An antibody Fv against a HicA-family toxin

The target is a HicA-family addiction module toxin from Caldithrix sp. RBG_13_44_9; such toxins typically cut RNA. The binder is an antibody Fv, with heavy chain HC and light chain LC, each numbered sequentially from its first residue.

Target sequence: MSGRATIDLKVVRKKLRKLGFEEFKGAKHEKWKHPDGRIVMLSRGNQDVGPTLLKSICSQAIIDVHTFLKT
Starting design: VH: EVQLVESGGGLVKPGGSLRLSCAASGFTFSDSHMSWVRQTPEKRLEWVATILSGTNRRYFPDSVQGRFTISRDNAKNSLYLQMNSLRAEDTAVYYCARLRSLEHAYVMDSWGQGTTVTVSS VL: DIVMTQTPLSLSVTPGQPASISCKSSQSLLLSNGENYLNWYLQKPGQSPQLLIYLASNRFSGVPDRFSGSGSGTDFTLKISRVEAEDVGVYYCLQTRQLPKTFGGGTKVEIK

Nothing here is measured in a lab: a model computes the structures, and its own score for the interface is used to call each effect.

In the starting design, HC H33 and L52 pack on the target's I62, and L52 also reaches target R38. HC Y59 hydrogen-bonds to the backbone of target G37, while HC H104 and Y106 cover K18, L19 and R38. On the other side, LC L31, S32, N33 and R97 gather around target G20, E22, P35 and K18, with R97 forming a salt bridge to E22. Each variant below is made from the working design, the best one so far.

1. Q: Suppose LC T96->Y and L99->F were introduced into CDR-L3. Both old residues only graze target P35. What would happen to binding?
A: It would likely improve, and by a large margin, so both replacements are carried forward. F99 now packs on target D36 and G37, while Y96 still only grazes P35. HC H33 and L52 lose their packing on I62. The aromatic ring at 99 plausibly helps, though the two replacements are not separated.

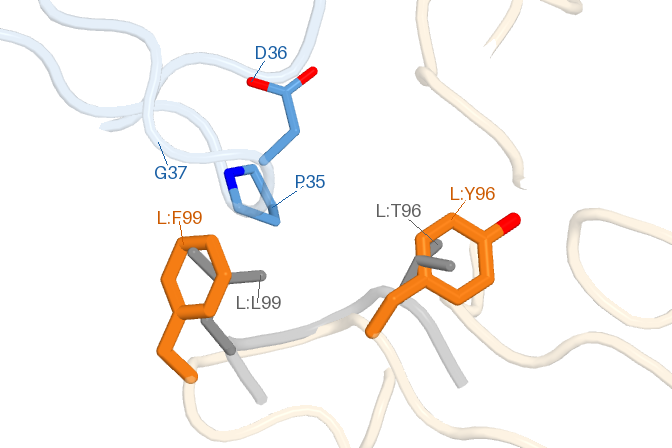
LC T96->Y and L99->F near target P35, D36 and G37 (blue), with old side chains in gray and new ones in orange. Here and below, any dashes link polar atoms that lie close in one sampled model; the text follows the consensus of the predictions, so the two can differ.

2. Q: Predict the consequence of HC A105->V (CDR-H3) with LC Y96->V (CDR-L3) for target engagement. A105 lightly touches target H34, and Y96 lightly touches P35.
A: Probably no real change in engagement, so the working design stays. V105 packs on H34, and HC Y106 gains a backbone hydrogen bond to D36, but LC S32 loses packing on E22. These small gains and losses may offset each other.

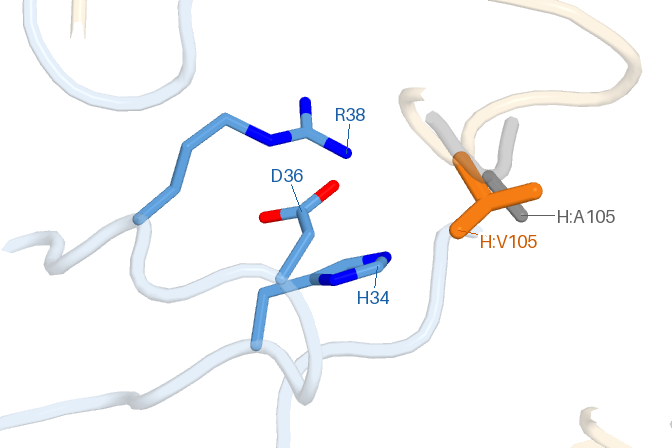
HC A105->V near target H34, D36 and R38.

3. Q: Do HC H104->L (CDR-H3) and LC S32->V (CDR-L1) bring about stronger predicted binding than the working design? H104 packs on target L19 and makes a backbone hydrogen bond to H34. S32 packs on R17 and E22, and hydrogen-bonds to E22 through both backbone and side chain.
A: No, predicted binding weakens, and the working design stays. L104 still packs on L19 but loses the bond to H34. V32 packs on E22 without either hydrogen bond, and LC N33 picks up packing on G20. Valine's side chain cannot hydrogen-bond, a likely part of the cost.

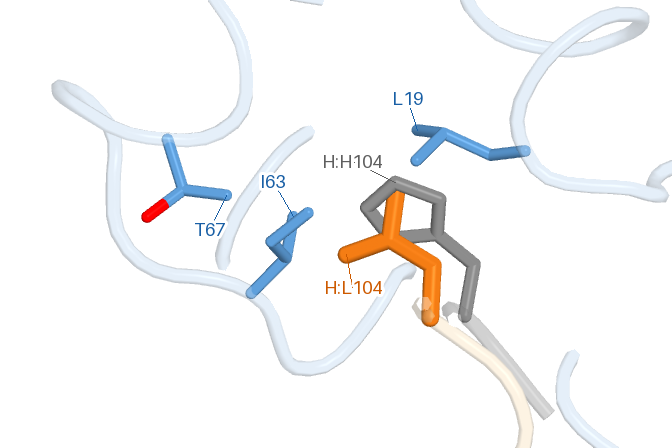
HC H104->L near target L19, I63 and T67.

4. Q: Suppose HC H33->F (CDR-H1) and A105->V (CDR-H3) were introduced together. H33 only grazes target R38 and I62, and A105 only grazes H34. What would happen to binding?
A: It would likely improve, and both replacements are carried forward. F33 packs on R38 and I62, while V105 makes just light contact with H34 and R38. LC N33 gains a side-chain hydrogen bond to the K18 backbone; HC H104 loses its backbone bond to H34, and LC S32 its packing on E22. A greasy ring beside I62 is a plausible reason, but the pair is not separated.

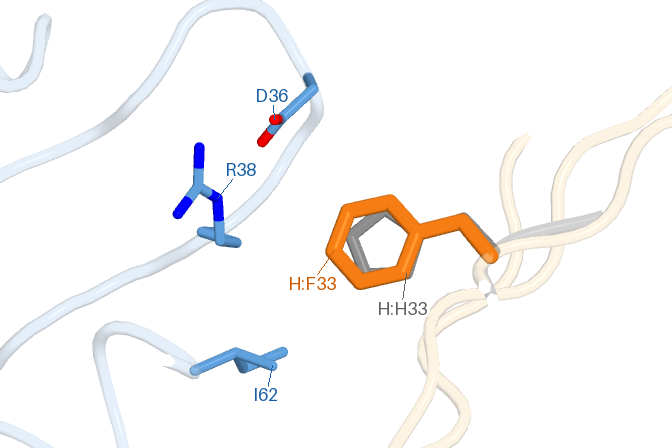
HC H33->F near target D36, R38 and I62.

5. Q: Predict the consequence of four replacements: HC V105->Q (CDR-H3), LC N33->L (CDR-L1), and LC Y96->W and R97->W (CDR-L3). V105 and Y96 make light contacts, N33 packs on target K18 and bonds to its backbone, and R97 holds a salt bridge with E22.
A: Probably much weaker engagement; the working design stays. The model cannot place this variant dependably, so its new contacts are unreadable. Leucine cannot replace asparagine's side-chain hydrogen bond, nor tryptophan arginine's charge, but no single replacement can be blamed.

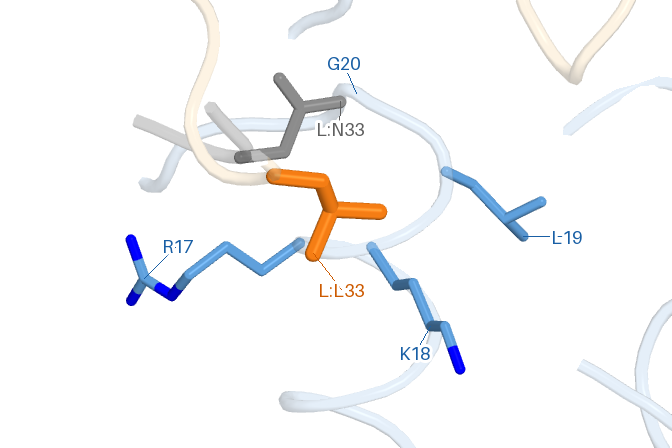
LC N33->L near target R17, K18, L19 and G20, with the variant laid onto the earlier design's pose.

6. Q: Do HC H104->Y (CDR-H3) and LC F99->L (CDR-L3) bring about stronger predicted binding? H104 packs on target L19 and makes a backbone hydrogen bond to R38; F99 packs on D36.
A: No, predicted binding weakens, and the working design stays. Y104 keeps both of the old contacts. L99 slips back to grazing P35, and HC L52 loses packing on G37. The missing aromatic ring at 99 is the likelier cause, though this is not isolated.

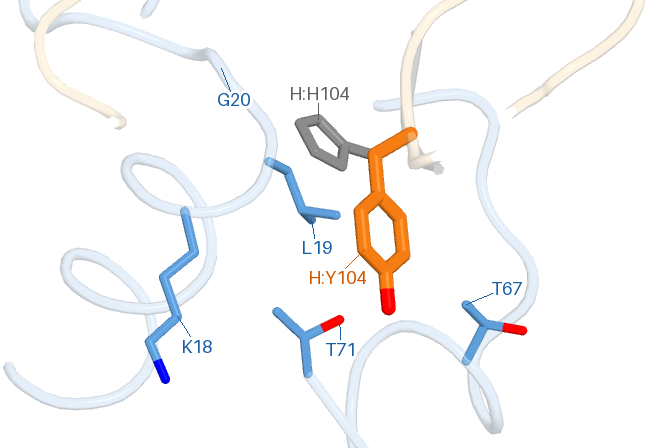
HC H104->Y near target K18, L19, G20, T67 and T71.

7. Q: Suppose HC F33->Q (CDR-H1), HC S53->L (CDR-H2), LC S32->D (CDR-L1) and LC R97->Q (CDR-L3) were introduced. F33 packs on target R38 and I62, S53 grazes I62, S32 hydrogen-bonds to E22, and R97 pairs with E22. What would happen to binding?
A: It would probably weaken greatly, and the working design stays. Again the placement is too uncertain to read contacts. Putting an acid at 32 while removing the positive charge at 97 looks unfavorable beside acidic E22, but the four effects are tangled.

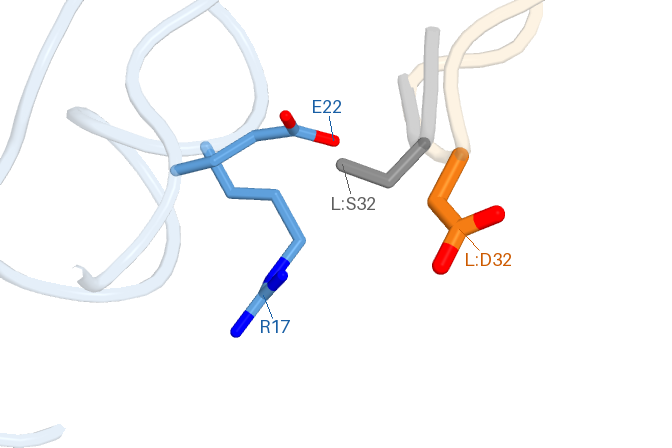
LC S32->D near target R17 and E22, with the variant laid onto the earlier design's pose.

8. Q: Predict the consequence of HC Y106->D (CDR-H3) with LC L31->K (CDR-L1). Y106 packs on target R38 and hydrogen-bonds to the I62 backbone; L31 packs on G20, E22 and P35.
A: Probably much weaker engagement; the working design stays. D106 gains a salt bridge with R38 but sits near like-charged D36. K31 gains one with E22 and loses G20. The whole binder also shifts, and the new salt bridges do not seem to make up for what is lost.

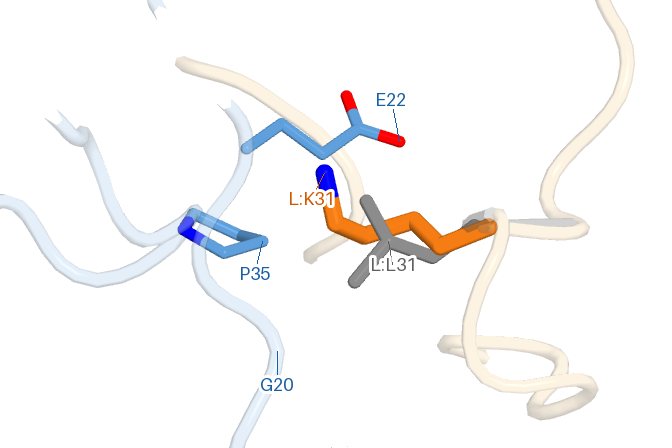
LC L31->K near target G20, E22 and P35.

9. Q: Do HC F33->Y (CDR-H1), HC V105->S (CDR-H3), LC S32->R (CDR-L1) and LC F99->N (CDR-L3) bring about stronger predicted binding? F33 packs on target R38 and I62, V105 grazes H34 and R38, S32 hydrogen-bonds to E22, and F99 packs on D36.
A: No, predicted binding weakens sharply, and the working design stays. Y33 keeps its packing and adds D36, but S105 touches nothing steadily, N99 only grazes P35, and HC L52 loses R38. R32 packs on R17, where two positive charges likely repel.

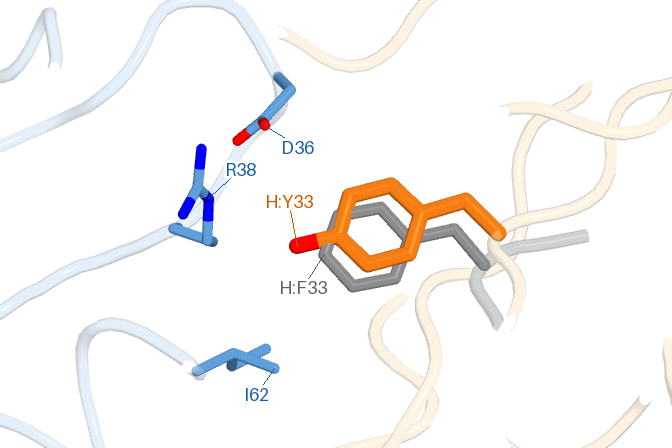
HC F33->Y near target D36, R38 and I62.

10. Q: Suppose HC F33->Y (CDR-H1), HC S53->T and R57->K (CDR-H2), and LC S32->T (CDR-L1) were introduced. F33 packs on target R38 and I62, S53 grazes I62, R57 packs on I39, and S32 hydrogen-bonds to E22. What would happen to binding?
A: It would probably weaken greatly, and the working design stays. Y33 packs on D36 and I62 and hydrogen-bonds to R38. T32 keeps its bonds to E22 and T53 its light touch, while K57 only grazes G37 and I39. HC L52 loses G37 and R38. These contacts do not fully explain so large a drop.

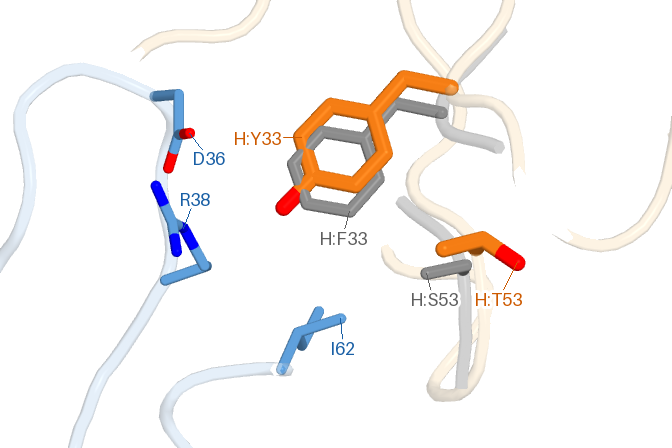
HC F33->Y and S53->T near target D36, R38 and I62.

11. Q: Predict the consequence of HC F33->S (CDR-H1) with HC L52->V (CDR-H2). F33 packs on target R38 and I62; L52 packs on G37 and R38.
A: Probably much weaker engagement; the working design stays. S33 has no steady contact and V52 keeps only G37. HC V105 and Y106 gain contacts with H34 and D36, while LC S32 loses its side-chain bond to E22. Two smaller side chains likely leave this patch poorly filled.

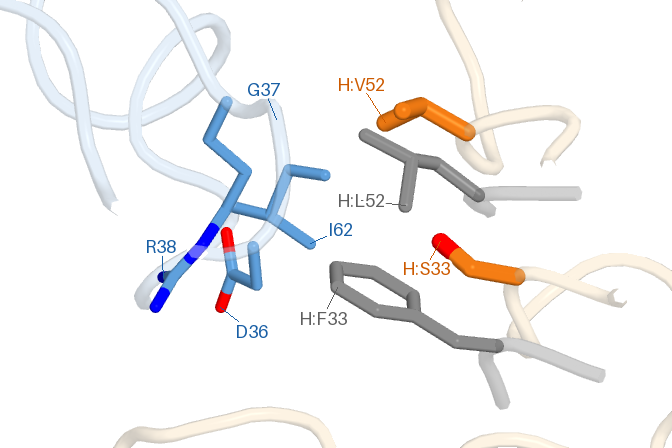
HC L52->V and F33->S near target D36, G37, R38 and I62.

12. Q: Do HC L52->E (CDR-H2) and LC R97->Y (CDR-L3) bring about stronger predicted binding? L52 packs on target G37 and R38; R97 holds a salt bridge with E22.
A: No, predicted binding weakens sharply, and the working design stays. E52 packs on I62 instead, and Y97 only grazes P35. Tyrosine carries no positive charge to pair with E22, a likely contributor.

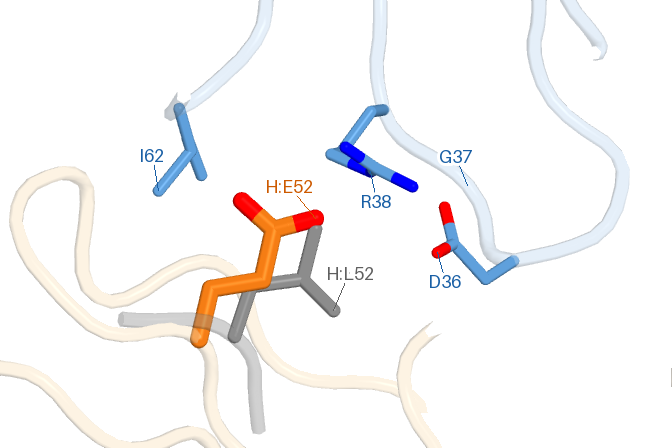
HC L52->E near target D36, G37, R38 and I62.

13. Q: Suppose HC Y59->N (CDR-H2) and V105->A (CDR-H3) were introduced. Y59 packs on target G37 and hydrogen-bonds to its backbone; V105 grazes H34 and R38. What would happen to binding?
A: Probably little change at all, so the working design stays. N59 only grazes D36 and G37, and A105 only H34. HC H104 gains a backbone bond to H34 and LC S32 packs on E22, though LC N33 loses its bond to K18. The gains may offset the losses.

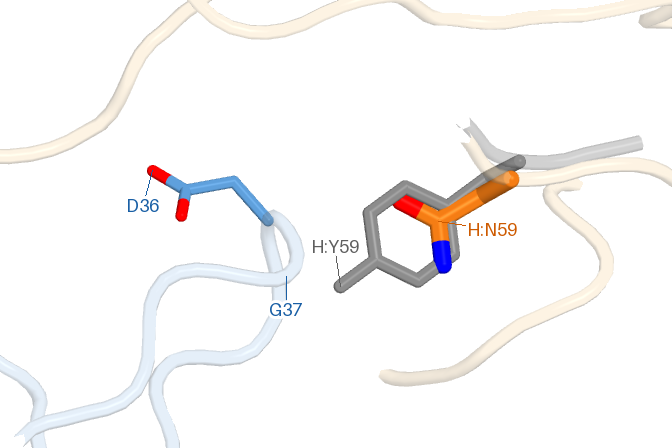
HC Y59->N near target D36 and G37.

14. Q: Predict the consequence of HC R57->N (CDR-H2), HC V107->T (CDR-H3), LC Y37->M (CDR-L1) and LC Y96->G (CDR-L3). R57 packs on target I39, V107 has no steady contact, Y37 packs on P35, and Y96 grazes P35.
A: Probably stronger engagement, and all four are carried forward. N57 only grazes G37 and I39, T107 still touches nothing steadily, M37 packs on P35, and G96 grazes it. Elsewhere, HC H104 gains a backbone bond to H34, V105 packs on H34, and Y106 gains a backbone bond to D36. The direct contacts hardly explain the gain, which may come through these neighbors.

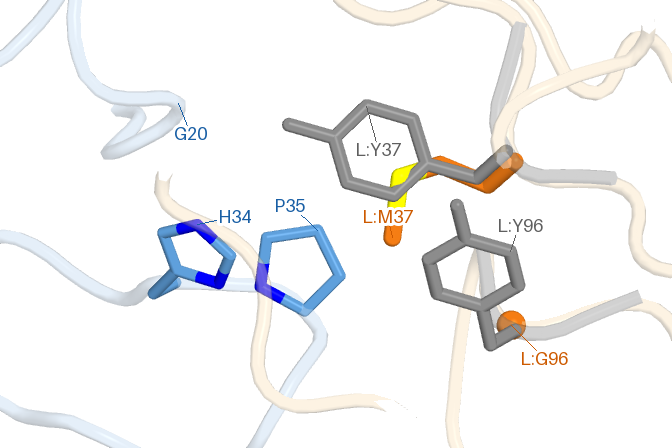
LC Y37->M and Y96->G near target G20, H34 and P35.

15. Q: Do HC Y106->F (CDR-H3) and LC R97->K (CDR-L3) bring about stronger predicted binding? Y106 packs on target D36 and R38 with a backbone bond to D36; R97 holds its salt bridge with E22.
A: No, predicted binding weakens sharply, and the working design stays. F106 packs on D36 alone, and HC H104 loses its backbone bonds to H34 and R38. HC F33 gains D36, and LC S32 trades packing on E22 for R17. K97 keeps the positive charge yet only grazes P35, so the lost pairing with E22 is a likely cost.

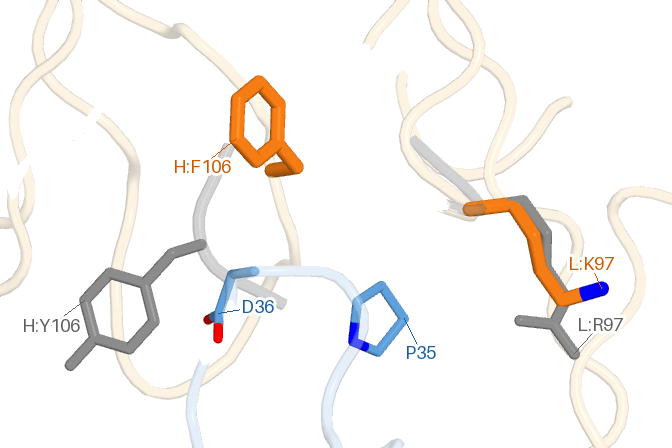
HC Y106->F and LC R97->K near target P35 and D36, with the old binder laid onto the new pose.

16. Q: Suppose HC V105->P and Y106->F were introduced into CDR-H3. V105 packs on target H34; Y106 packs on D36 and R38 with a backbone bond to D36. What would happen to binding?
A: It would probably weaken greatly, and the working design stays. P105 packs on H34 and D36, F106 on D36 only. HC F33 gains D36 and L102 gains I63, but H104 loses L19 and its backbone bonds to H34 and R38. Rigid proline may reshape the loop, though F106 could contribute.

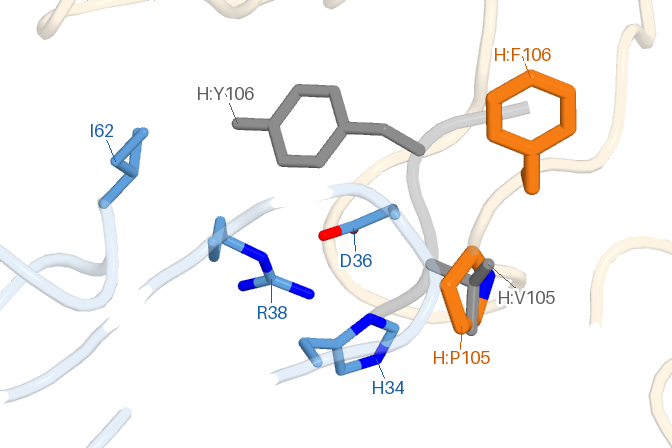
HC V105->P and Y106->F near target H34, D36, R38 and I62.

17. Q: Predict the consequence of HC Y106->K (CDR-H3) with LC S32->G (CDR-L1). Y106 packs on target D36 and R38 with a backbone bond to D36; S32 packs on E22 and hydrogen-bonds to it through backbone and side chain.
A: Probably weaker engagement; the working design stays. K106 keeps the old contacts but brings its positive charge close to R38, and G32 merely grazes E22. Charge repulsion and the lost serine side chain are both plausible reasons.

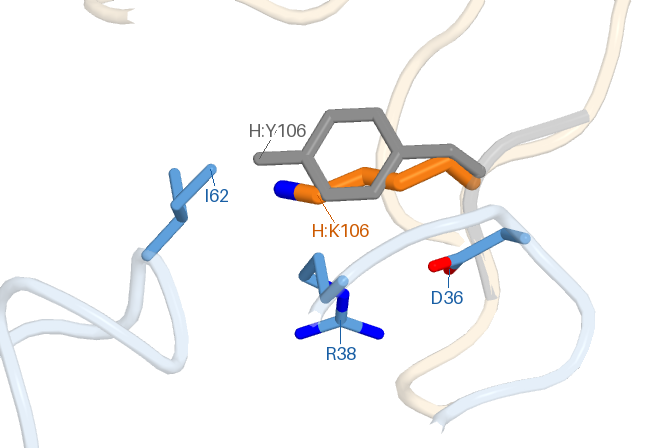
HC Y106->K near target D36, R38 and I62.

The working design from variant 14 is therefore the overall best, predicted to bind far better than the starting design.

Final design: VH: EVQLVESGGGLVKPGGSLRLSCAASGFTFSDSFMSWVRQTPEKRLEWVATILSGTNNRYFPDSVQGRFTISRDNAKNSLYLQMNSLRAEDTAVYYCARLRSLEHVYTMDSWGQGTTVTVSS VL: DIVMTQTPLSLSVTPGQPASISCKSSQSLLLSNGENMLNWYLQKPGQSPQLLIYLASNRFSGVPDRFSGSGSGTDFTLKISRVEAEDVGVYYCLQGRQFPKTFGGGTKVEIK

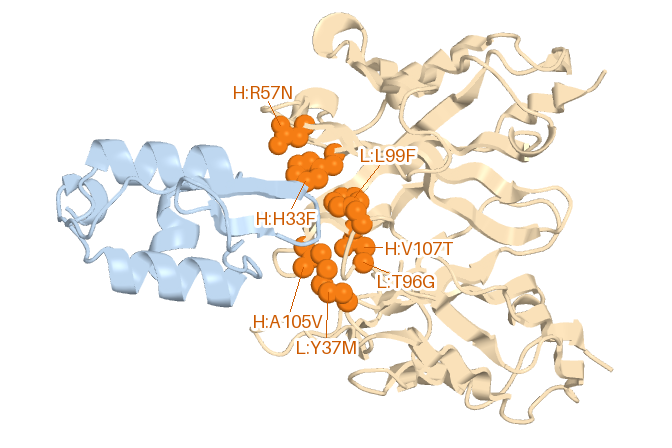
The whole final complex, with the target pale blue, the binder pale orange, and side chains that differ from the start as orange spheres.

What does this target want from a binder? The predictions favor a greasy, aromatic patch against target D36, G37, R38 and I62. HC 33 suits phenylalanine: serine, glutamine and even tyrosine appear only in much weaker variants, though always with other replacements. HC 52 suits leucine, since the shorter valine and charged glutamate both come with large predicted losses. LC 99 suits phenylalanine over leucine or asparagine. HC 106 favors tyrosine over phenylalanine, lysine or aspartate, again never tested alone.

Around target E22, the predictions favor arginine at LC 97; lysine, glutamine, tyrosine and tryptophan all accompany large losses. Serine at LC 32 is the safest choice, as every alternative tried sits in a weaker variant, even threonine, which keeps the hydrogen bonds. LC N33 and L31 serve K18 and the G20, E22 and P35 surface, but each is tested only once, in company.

Some positions look more forgiving. HC 105 accepts alanine or valine, while polar residues and proline there coincide with large losses. HC Y59 may be replaceable despite its hydrogen bond, and LC 96 makes only light contact whenever its placement can be read. What the predictions advise against is trading greasy contacts for charge, placing like charges beside E22, D36, R17 or R38, and losing the arginine that pairs with E22.